The target is UPF0235 protein ENQ61_08520, from Chloroflexota.

Target sequence: MPPNRQFKITDARSGAAITVRVVPQSMRTEVAGLQEGLLKIRLVAPAVDLPDANQELVQFLASKLHIEAEAIEIVAGTNGRDKIVSIEGMTTAQVEQILLADAVE

Starting minibinder sequence: SNNDLKDYAEVESFSPELLALVVYLLSQDIENIIRRLEERGIVDPEIERLIEEARRLEEEFYRAEREGDPEAIEIEKRLIRAMLRVKRRFKALQ

This is the structural model for those sequences.
Amino acid sequence: MPPNRQFKITDARSGAAITVRVVPQSMRTEVAGLQEGLLKIRLVAPAVDLPDANQELVQFLASKLHIEAEAIEIVAGTNGRDKIVSIEGMTTAQVEQILLADAVE
Amino acid sequence: SNNDLKDYAEVESFSPELLALVVYLLSQDIENIIRRLEERGIVDPEIERLIEEARRLEEEFYRAEREGDPEAIEIEKRLIRAMLRVKRRFKALQ
């Protein structure tokens, strides 16, 4: 696996793509900062490989970014802790402003 | 499908490190998809074709990388797009 990680967000054709590390079994769903270049997101779901975890992640991001869940897709890492998430209809600047402001809290 | 290609065309901007991570994660996703197709008894000629295409590109990519072929990165991007087509087709079958 690549050793040199940063918070990875990039322009997609119609939006942005981000890298996320999921932390399950948390007390609340929240952005928890950066870890090794991945955006750490706490989920209440008991495990990372359950459909409920992916649904929770998508719904949280949709709510946080004020977009429809259908605009968000987990493009890789469906059953793993590390996931690549596509966000349609937003620029990288918009996504960074919202998500990284919470991460710096 | 055009939506699948639109969603994934932007891999062009990914660093080599991110591309490798995406391939690794997608390979695991594809293995899970194959297992679920078997478990559910799903027979779909389109997803079988897409899986075979992805396997062929994976072999081509692995060979290109082993041989230091300058096109290895472009083959890797084609592989990623092929794997994403498998995922999109599987989602449509559920």
């Amino acid at each position: 696996m690549p050793p040199n990680r940063q918070f990875k967000i990039t322009d997609a054709r119609s939006g942005a793509a981000i890298t996320v590390r999921v932390v399950p079994q948390s007390m609340r769903t929240e952005v928890a900062g950066l870890q090794e270049g991945l955006l750490k997101i706490r989920l209440v779901a008991p495990a990372v490989d359950l459909p409920d975890a992916n649904q929770e992640l998508v719904q949280f991001l949709a709510s946080k970014l004020h977009i429809e869940a259908e605009a968000i897709e987990i493009v890789a890492g469906t059953n793993g802790r590390d996931k690549i998430v596509s966000i349609e209809g937003m620029t990288t600047a918009q996504v960074e402003q919202i998500l990284l402001a919470d991460a710096v809290e | 499908s055009n939506n699948d290609l639109k969603d994934y065309a932007e891999v062009e901007s990914f660093s080599p490190e991110l591309l490798a991570l995406v391939v690794y994660l997608l390979s695991q996703d594809i293995e899970n998809i194959i297992r679920r197709l078997e478990e559910r008894g799903i027979v779909d000629p389109e997803i079988e074709r897409l899986i075979e295409e992805a396997r062929r590109l994976e072999e081509e990519f692995y060979r290109a990388e082993r041989e230091g072929d300058p096109e290895a990165i472009e083959i890797e991007k084609r592989l990623i797009r092929a794997m994403l087509r498998v995922k999109r087709r599987f989602k449509a079958l559920q």

All structures and binding effects described here are computational predictions, and none has been measured.

The first variant, with glutamate in place of binder Lys6, is flagged as about level in predicted affinity. Either side chain, in helix 1, only grazes target Arg13. The pose shifts and binder Glu10 gains a hydrogen bond to target Ser86, with no evident benefit. The starting design remains the baseline.

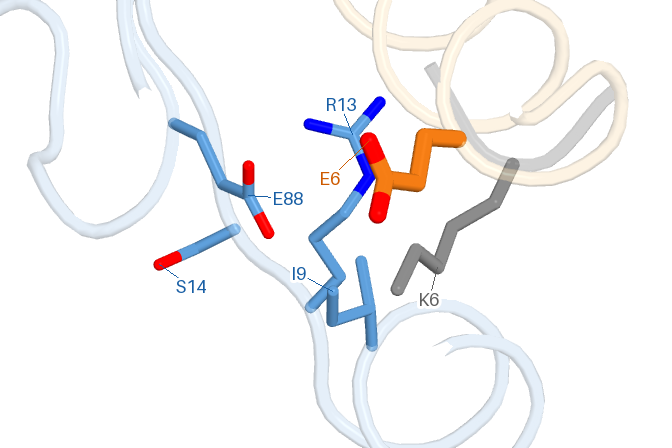
Glutamate (orange) in place of binder Lys6 (gray), with target Ile9, Arg13, Ser14 and Glu88 (blue). These views use one predicted model apiece and draw its polar contacts as dashes; the text goes by what most predictions agree on, which may be fewer bonds.

Looking at leucine in place of binder Ala9, the predicted binding verdict is favorable. The alanine, in helix 1, has no stable contact with the target, whereas the longer leucine just reaches target Arg13 in a shifted pose. So light a contact may not explain the whole gain. This variant becomes the baseline.

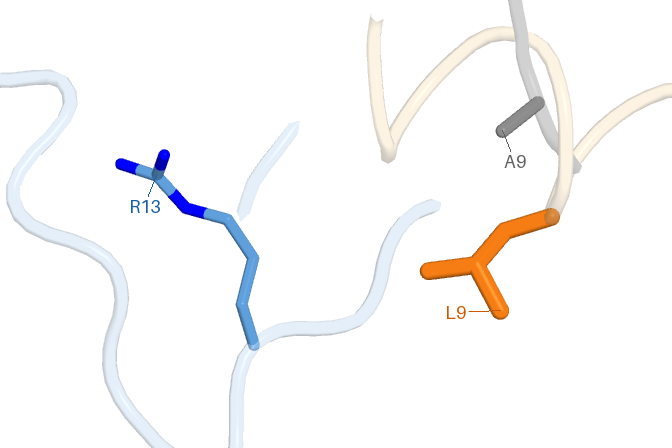
Leucine in place of binder Ala9 near target Arg13, with the old binder superimposed on the new pose.

Per the model, binding with histidine in place of binder Leu25 falls far below the baseline. From helix 2, the leucine rests against target Ala76, Gly77, Asp82, Lys83 and Ile84. With histidine, the binder cannot be placed reliably. A flat, polar ring probably fits this patch less well than a branched aliphatic chain, and Leu25 stays.

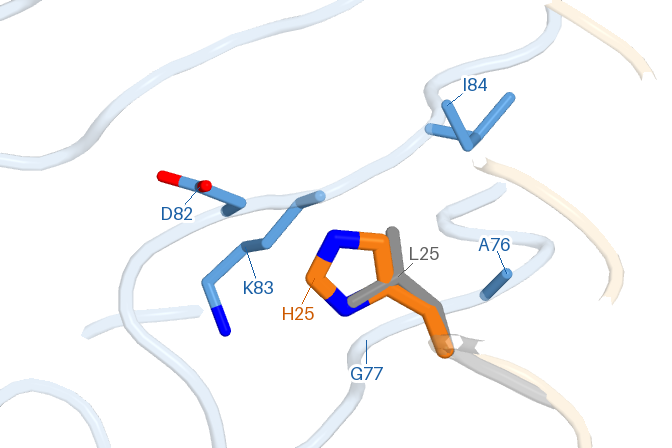
Histidine in place of binder Leu25, superimposed on the baseline pose, with target Ala76, Gly77, Asp82, Lys83 and Ile84.

Glutamine in place of binder Asp29 is flagged as sharply down in predicted affinity. The aspartate, in helix 2, lies against target Gly77 and hydrogen-bonds to the backbone of that residue and Thr78. The variant yields no dependable pose, suggesting that a longer, neutral amide cannot replace a short carboxylate at this loop. Asp29 is retained.

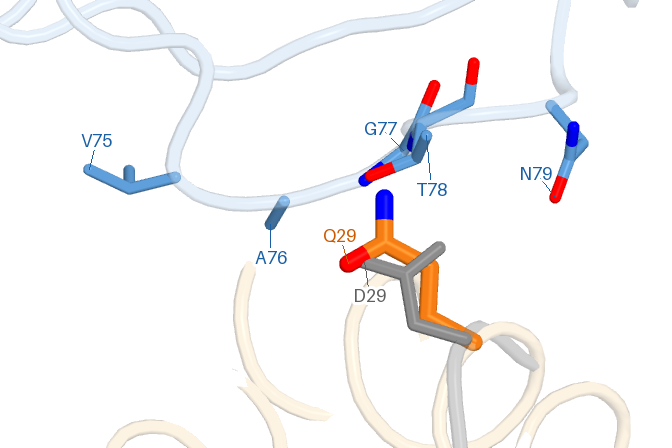
Glutamine in place of binder Asp29, superimposed on the baseline pose, with target Val75 through Asn79.

For phenylalanine in place of binder Leu25, the computed binding verdict is strongly unfavorable. Leucine's packing around target Ala76 and Ile84 gives way to a complex whose arrangement is uncertain. Since phenylalanine is also nonpolar, size and shape appear to matter here. The mutation is dropped.

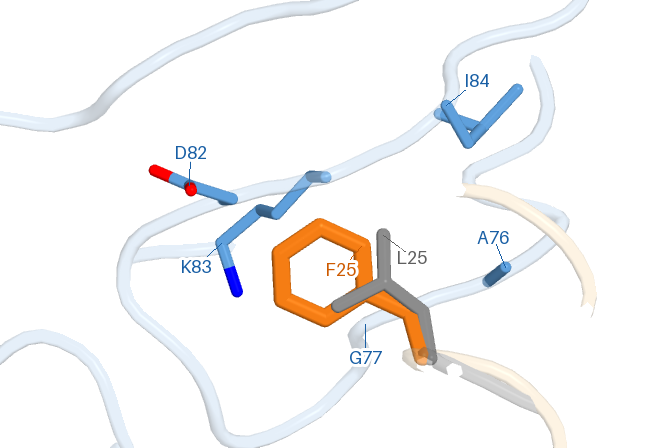
Phenylalanine in place of binder Leu25, superimposed on the baseline pose, with target Ala76, Gly77 and Asp82 through Ile84.

Modelled binding with leucine in place of binder Ile51 moves neither up nor down appreciably. The pose shifts, but neither isomer makes a lasting target contact from this position in helix 3. The baseline is unchanged.

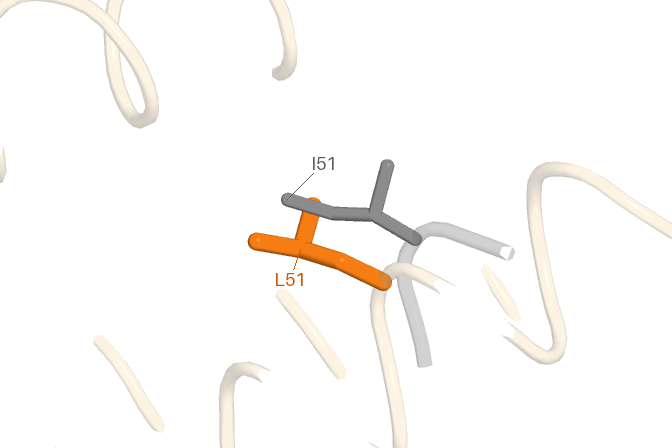
Leucine in place of binder Ile51, with no target residue near enough to show.

With glutamate in place of binder Asp4, predicted affinity registers as essentially flat. The mutation lengthens a helix 1 side chain while preserving its charge, and neither residue consistently engages the target, although the pose moves. Asp4 stays.

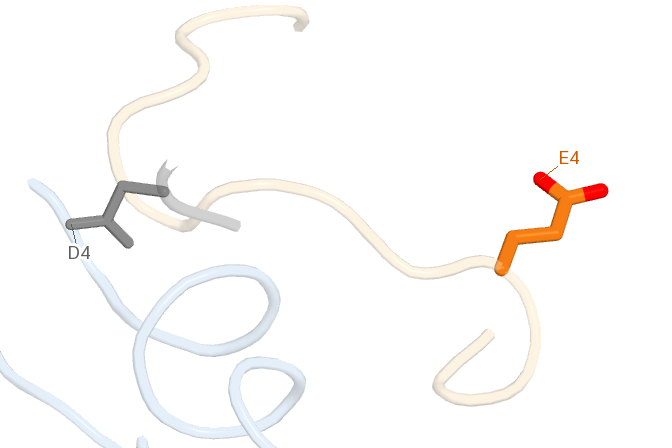
Glutamate in place of binder Asp4, with the old binder superimposed on the new pose and no target residue nearby.

Turning to alanine in place of binder Val22, the verdict on predicted binding is favorable. The valine, in helix 2, presses against target Ile84, which alanine only brushes. The pose adjusts, however, and binder Leu18 now meets that isoleucine. A smaller side chain may let the helix settle better against the target strand. Ala22 joins Leu9 in the baseline.

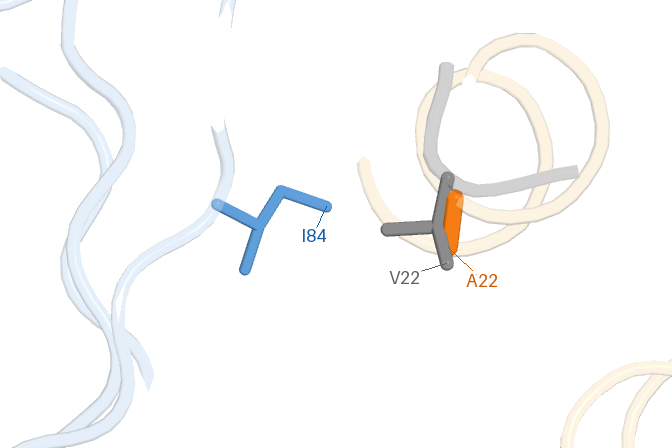
Alanine in place of binder Val22, with target Ile84.

According to the model, tryptophan in place of binder Ala22 moves binding steeply downward. Where alanine skims target Ile84, tryptophan contacts target Ala17 and Ile84 and hydrogen-bonds to Thr19, but the binder adopts a different pose. The bulky ring plausibly displaces the helix at a cost that its new contacts cannot repay. Ala22 is kept.

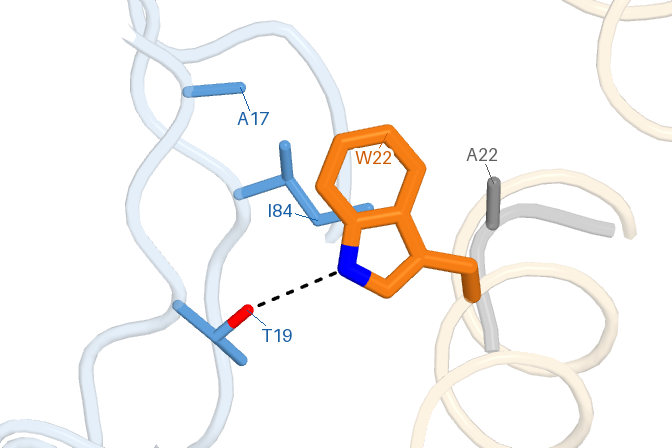
Tryptophan in place of binder Ala22, with target Ala17, Thr19 and Ile84.

Tyrosine in place of binder Leu5 is flagged as roughly unchanged in computed affinity. The leucine, in helix 1, leans on target Glu88, while tyrosine finds no regular partner in the shifted pose. That contact therefore seems dispensable. The baseline stands.

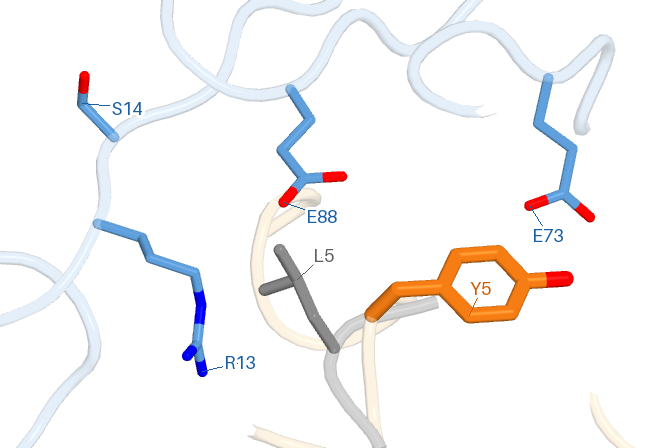
Tyrosine in place of binder Leu5, with target Arg13, Ser14, Glu73 and Glu88.

Looking at phenylalanine in place of binder Leu26, the predicted binding verdict is highly unfavorable. The leucine, in helix 2, sits against target Ala76. The ring keeps that contact and adds target Val75, but the pose shifts, perhaps because there is too little room over this strand. Leu26 remains.

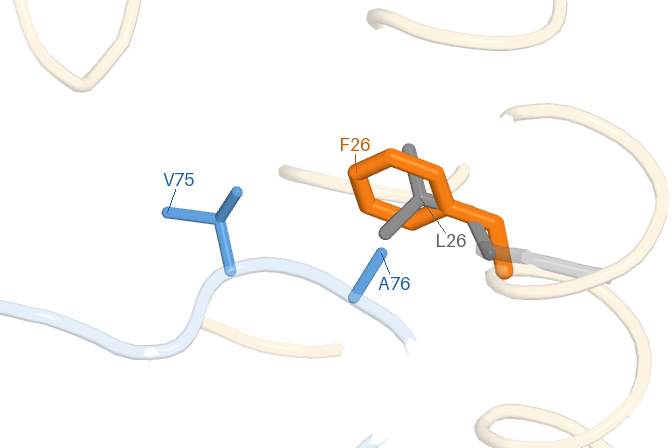
Phenylalanine in place of binder Leu26, with target Val75 and Ala76.

Per the model, binding with tyrosine in place of binder Lys87 drops far beneath the baseline. From helix 4, lysine hydrogen-bonds to target Thr78 and the backbone of Val75. Tyrosine keeps the former bond but switches the latter to the backbone of target Ile74. As the pose shifts, binder Arg88 gains a salt bridge with target Glu73, and binder Asn32 loses its hydrogen bond to target Asn79. A flexible, charged amine likely suits this site better than a rigid phenol, and Lys87 is retained.

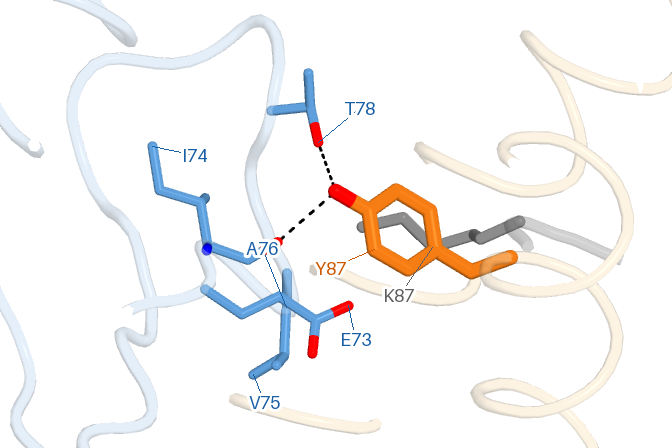
Tyrosine in place of binder Lys87, with target Glu73 through Ala76 and Thr78.

With tyrosine in place of binder Leu25, predicted affinity is flagged as down. Tyrosine preserves leucine's contacts with target Ala76, Asp82 and Ile84 but loses Gly77 and Lys83. Binder Asp29 gains packing against target Thr78 in the altered pose, apparently too little to offset an ill-fitting ring. The variant is set aside.

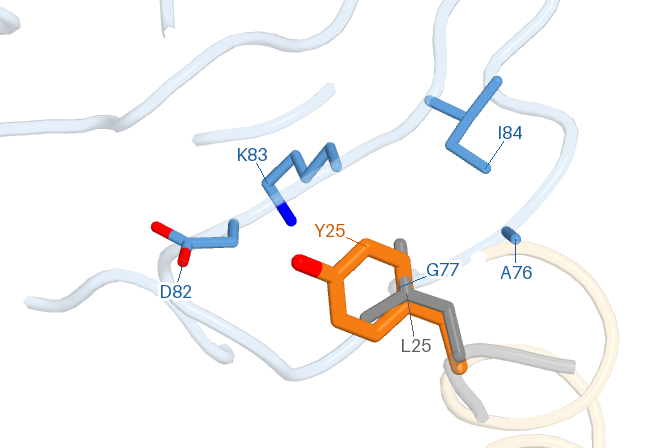
Tyrosine in place of binder Leu25, with target Ala76, Gly77 and Asp82 through Ile84.

For leucine in place of binder Glu10, the computed binding verdict is strongly favorable. The glutamate, in helix 1, scarcely reaches target Arg13, whereas leucine nestles against target Val75 and Ser86. A nonpolar side chain can presumably cover this strand surface without the cost of burying a charge. The pose also shifts, and binder Arg88 forms a salt bridge with target Glu73. Leu10 is carried into the baseline.

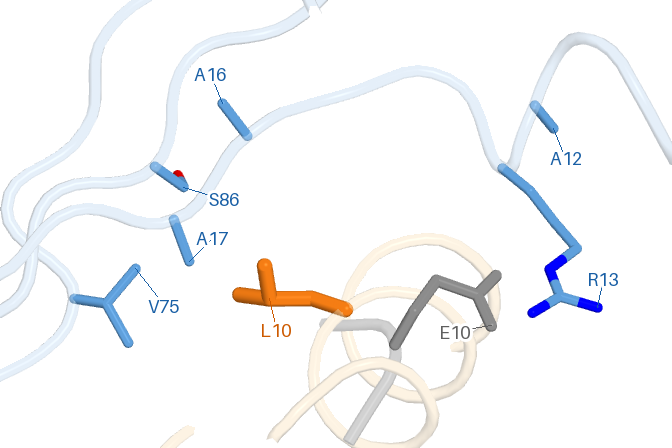
Leucine in place of binder Glu10, with target residues including Arg13, Val75 and Ser86.

Relative to this baseline, phenylalanine in place of binder Leu25 moves modelled binding downward. This time the ring reaches the same target residues as leucine, namely Ala76, Asp82, Lys83 and Ile84, but binder Leu21 loses contact with target Ile84. The larger side chain may fit only at its neighbor's expense. Leu25 again stays.

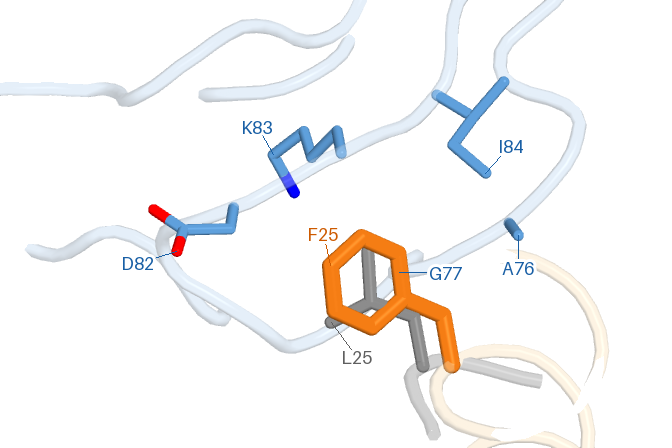
Phenylalanine in place of binder Leu25, with target Ala76, Gly77 and Asp82 through Ile84.

Tyrosine in place of binder Leu18 registers as down in predicted affinity. Like the leucine in helix 2, it touches target Ile84, and it also reaches target Lys8 and Thr10 and forms hydrogen bonds with Thr19, including its backbone. These added contacts do not explain the loss. The baseline keeps Leu18.

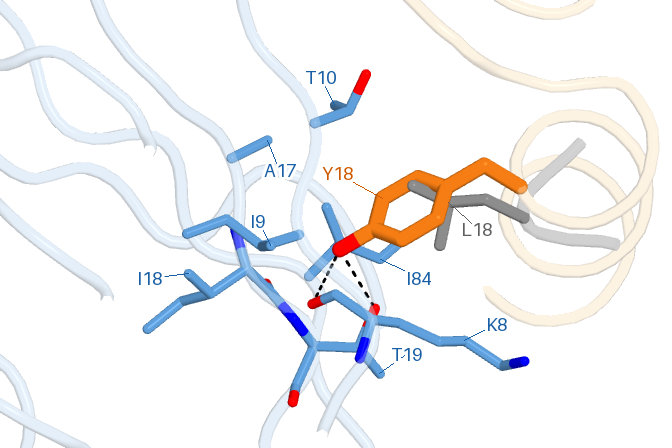
Tyrosine in place of binder Leu18, with target residues including Lys8, Thr10, Thr19 and Ile84.

Considering histidine in place of binder Asp29, the predicted binding verdict is very unfavorable. Histidine rests against target Thr78 without aspartate's hydrogen bonds to the loop backbone. Binder Leu25 loses target Asp82 and Lys83, while binder Lys87 trades its bond to target Thr78 for one to the Ile74 backbone. As with glutamine, the result suggests that the short carboxylate anchors the surrounding interface. Asp29 is kept.

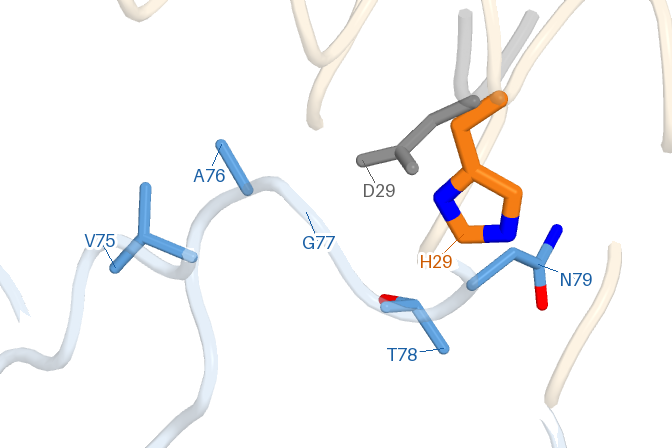
Histidine in place of binder Asp29, with target Val75 through Asn79.

In the model, asparagine in place of binder Arg88 leaves binding close to the baseline. The shorter, neutral residue in helix 4 gives up the salt bridge with target Glu73 and holds no other target contact, and binder Leu84 parts from target Val75. Neither interaction appears essential. The mutation is not adopted.

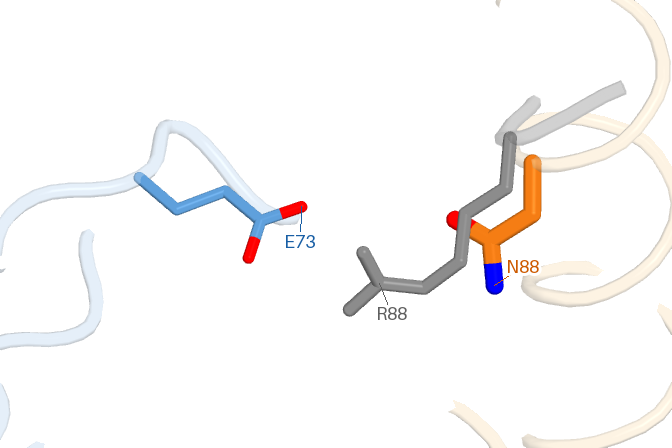
Asparagine in place of binder Arg88, with target Glu73.

The best design overall has leucine in place of Ala9, leucine in place of Glu10 and alanine in place of Val22. It is predicted to bind far better than the starting design, and its interface is modelled with confidence.

Final sequence: SNNDLKDYLLVESFSPELLALAVYLLSQDIENIIRRLEERGIVDPEIERLIEEARRLEEEFYRAEREGDPEAIEIEKRLIRAMLRVKRRFKALQ

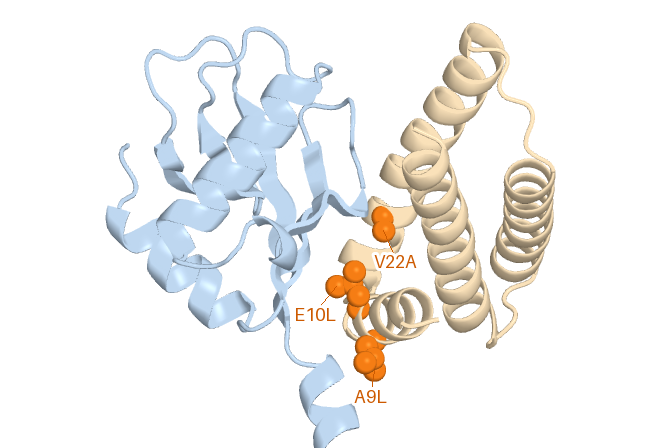
The final complex, with the target pale blue, the binder pale orange and side chains that differ from the start as orange spheres.

The predictions favor a binder that covers the target's strands with aliphatic side chains and secures the adjoining loop with hydrogen bonds. In helix 2, this means leucines at 18, 21, 25 and 26 over target Ala76 and Ile84, a small residue at 22, and aspartate at 29 for the backbone of target Gly77 and Thr78. Helix 4 is best served by lysine at 87, bonded to target Val75 and Thr78. Helix 1 benefits from leucine at 9, against target Ala12 and Arg13, and especially at 10, against target Val75 and Ser86.

The mutations tried at binder positions 4, 5, 6, 51 and 88 make little predicted difference. The predictions argue against replacing binder Asp29 with glutamine or histidine, and against aromatic rings at binder positions 18, 22, 25, 26 and 87, even where a ring adds contacts.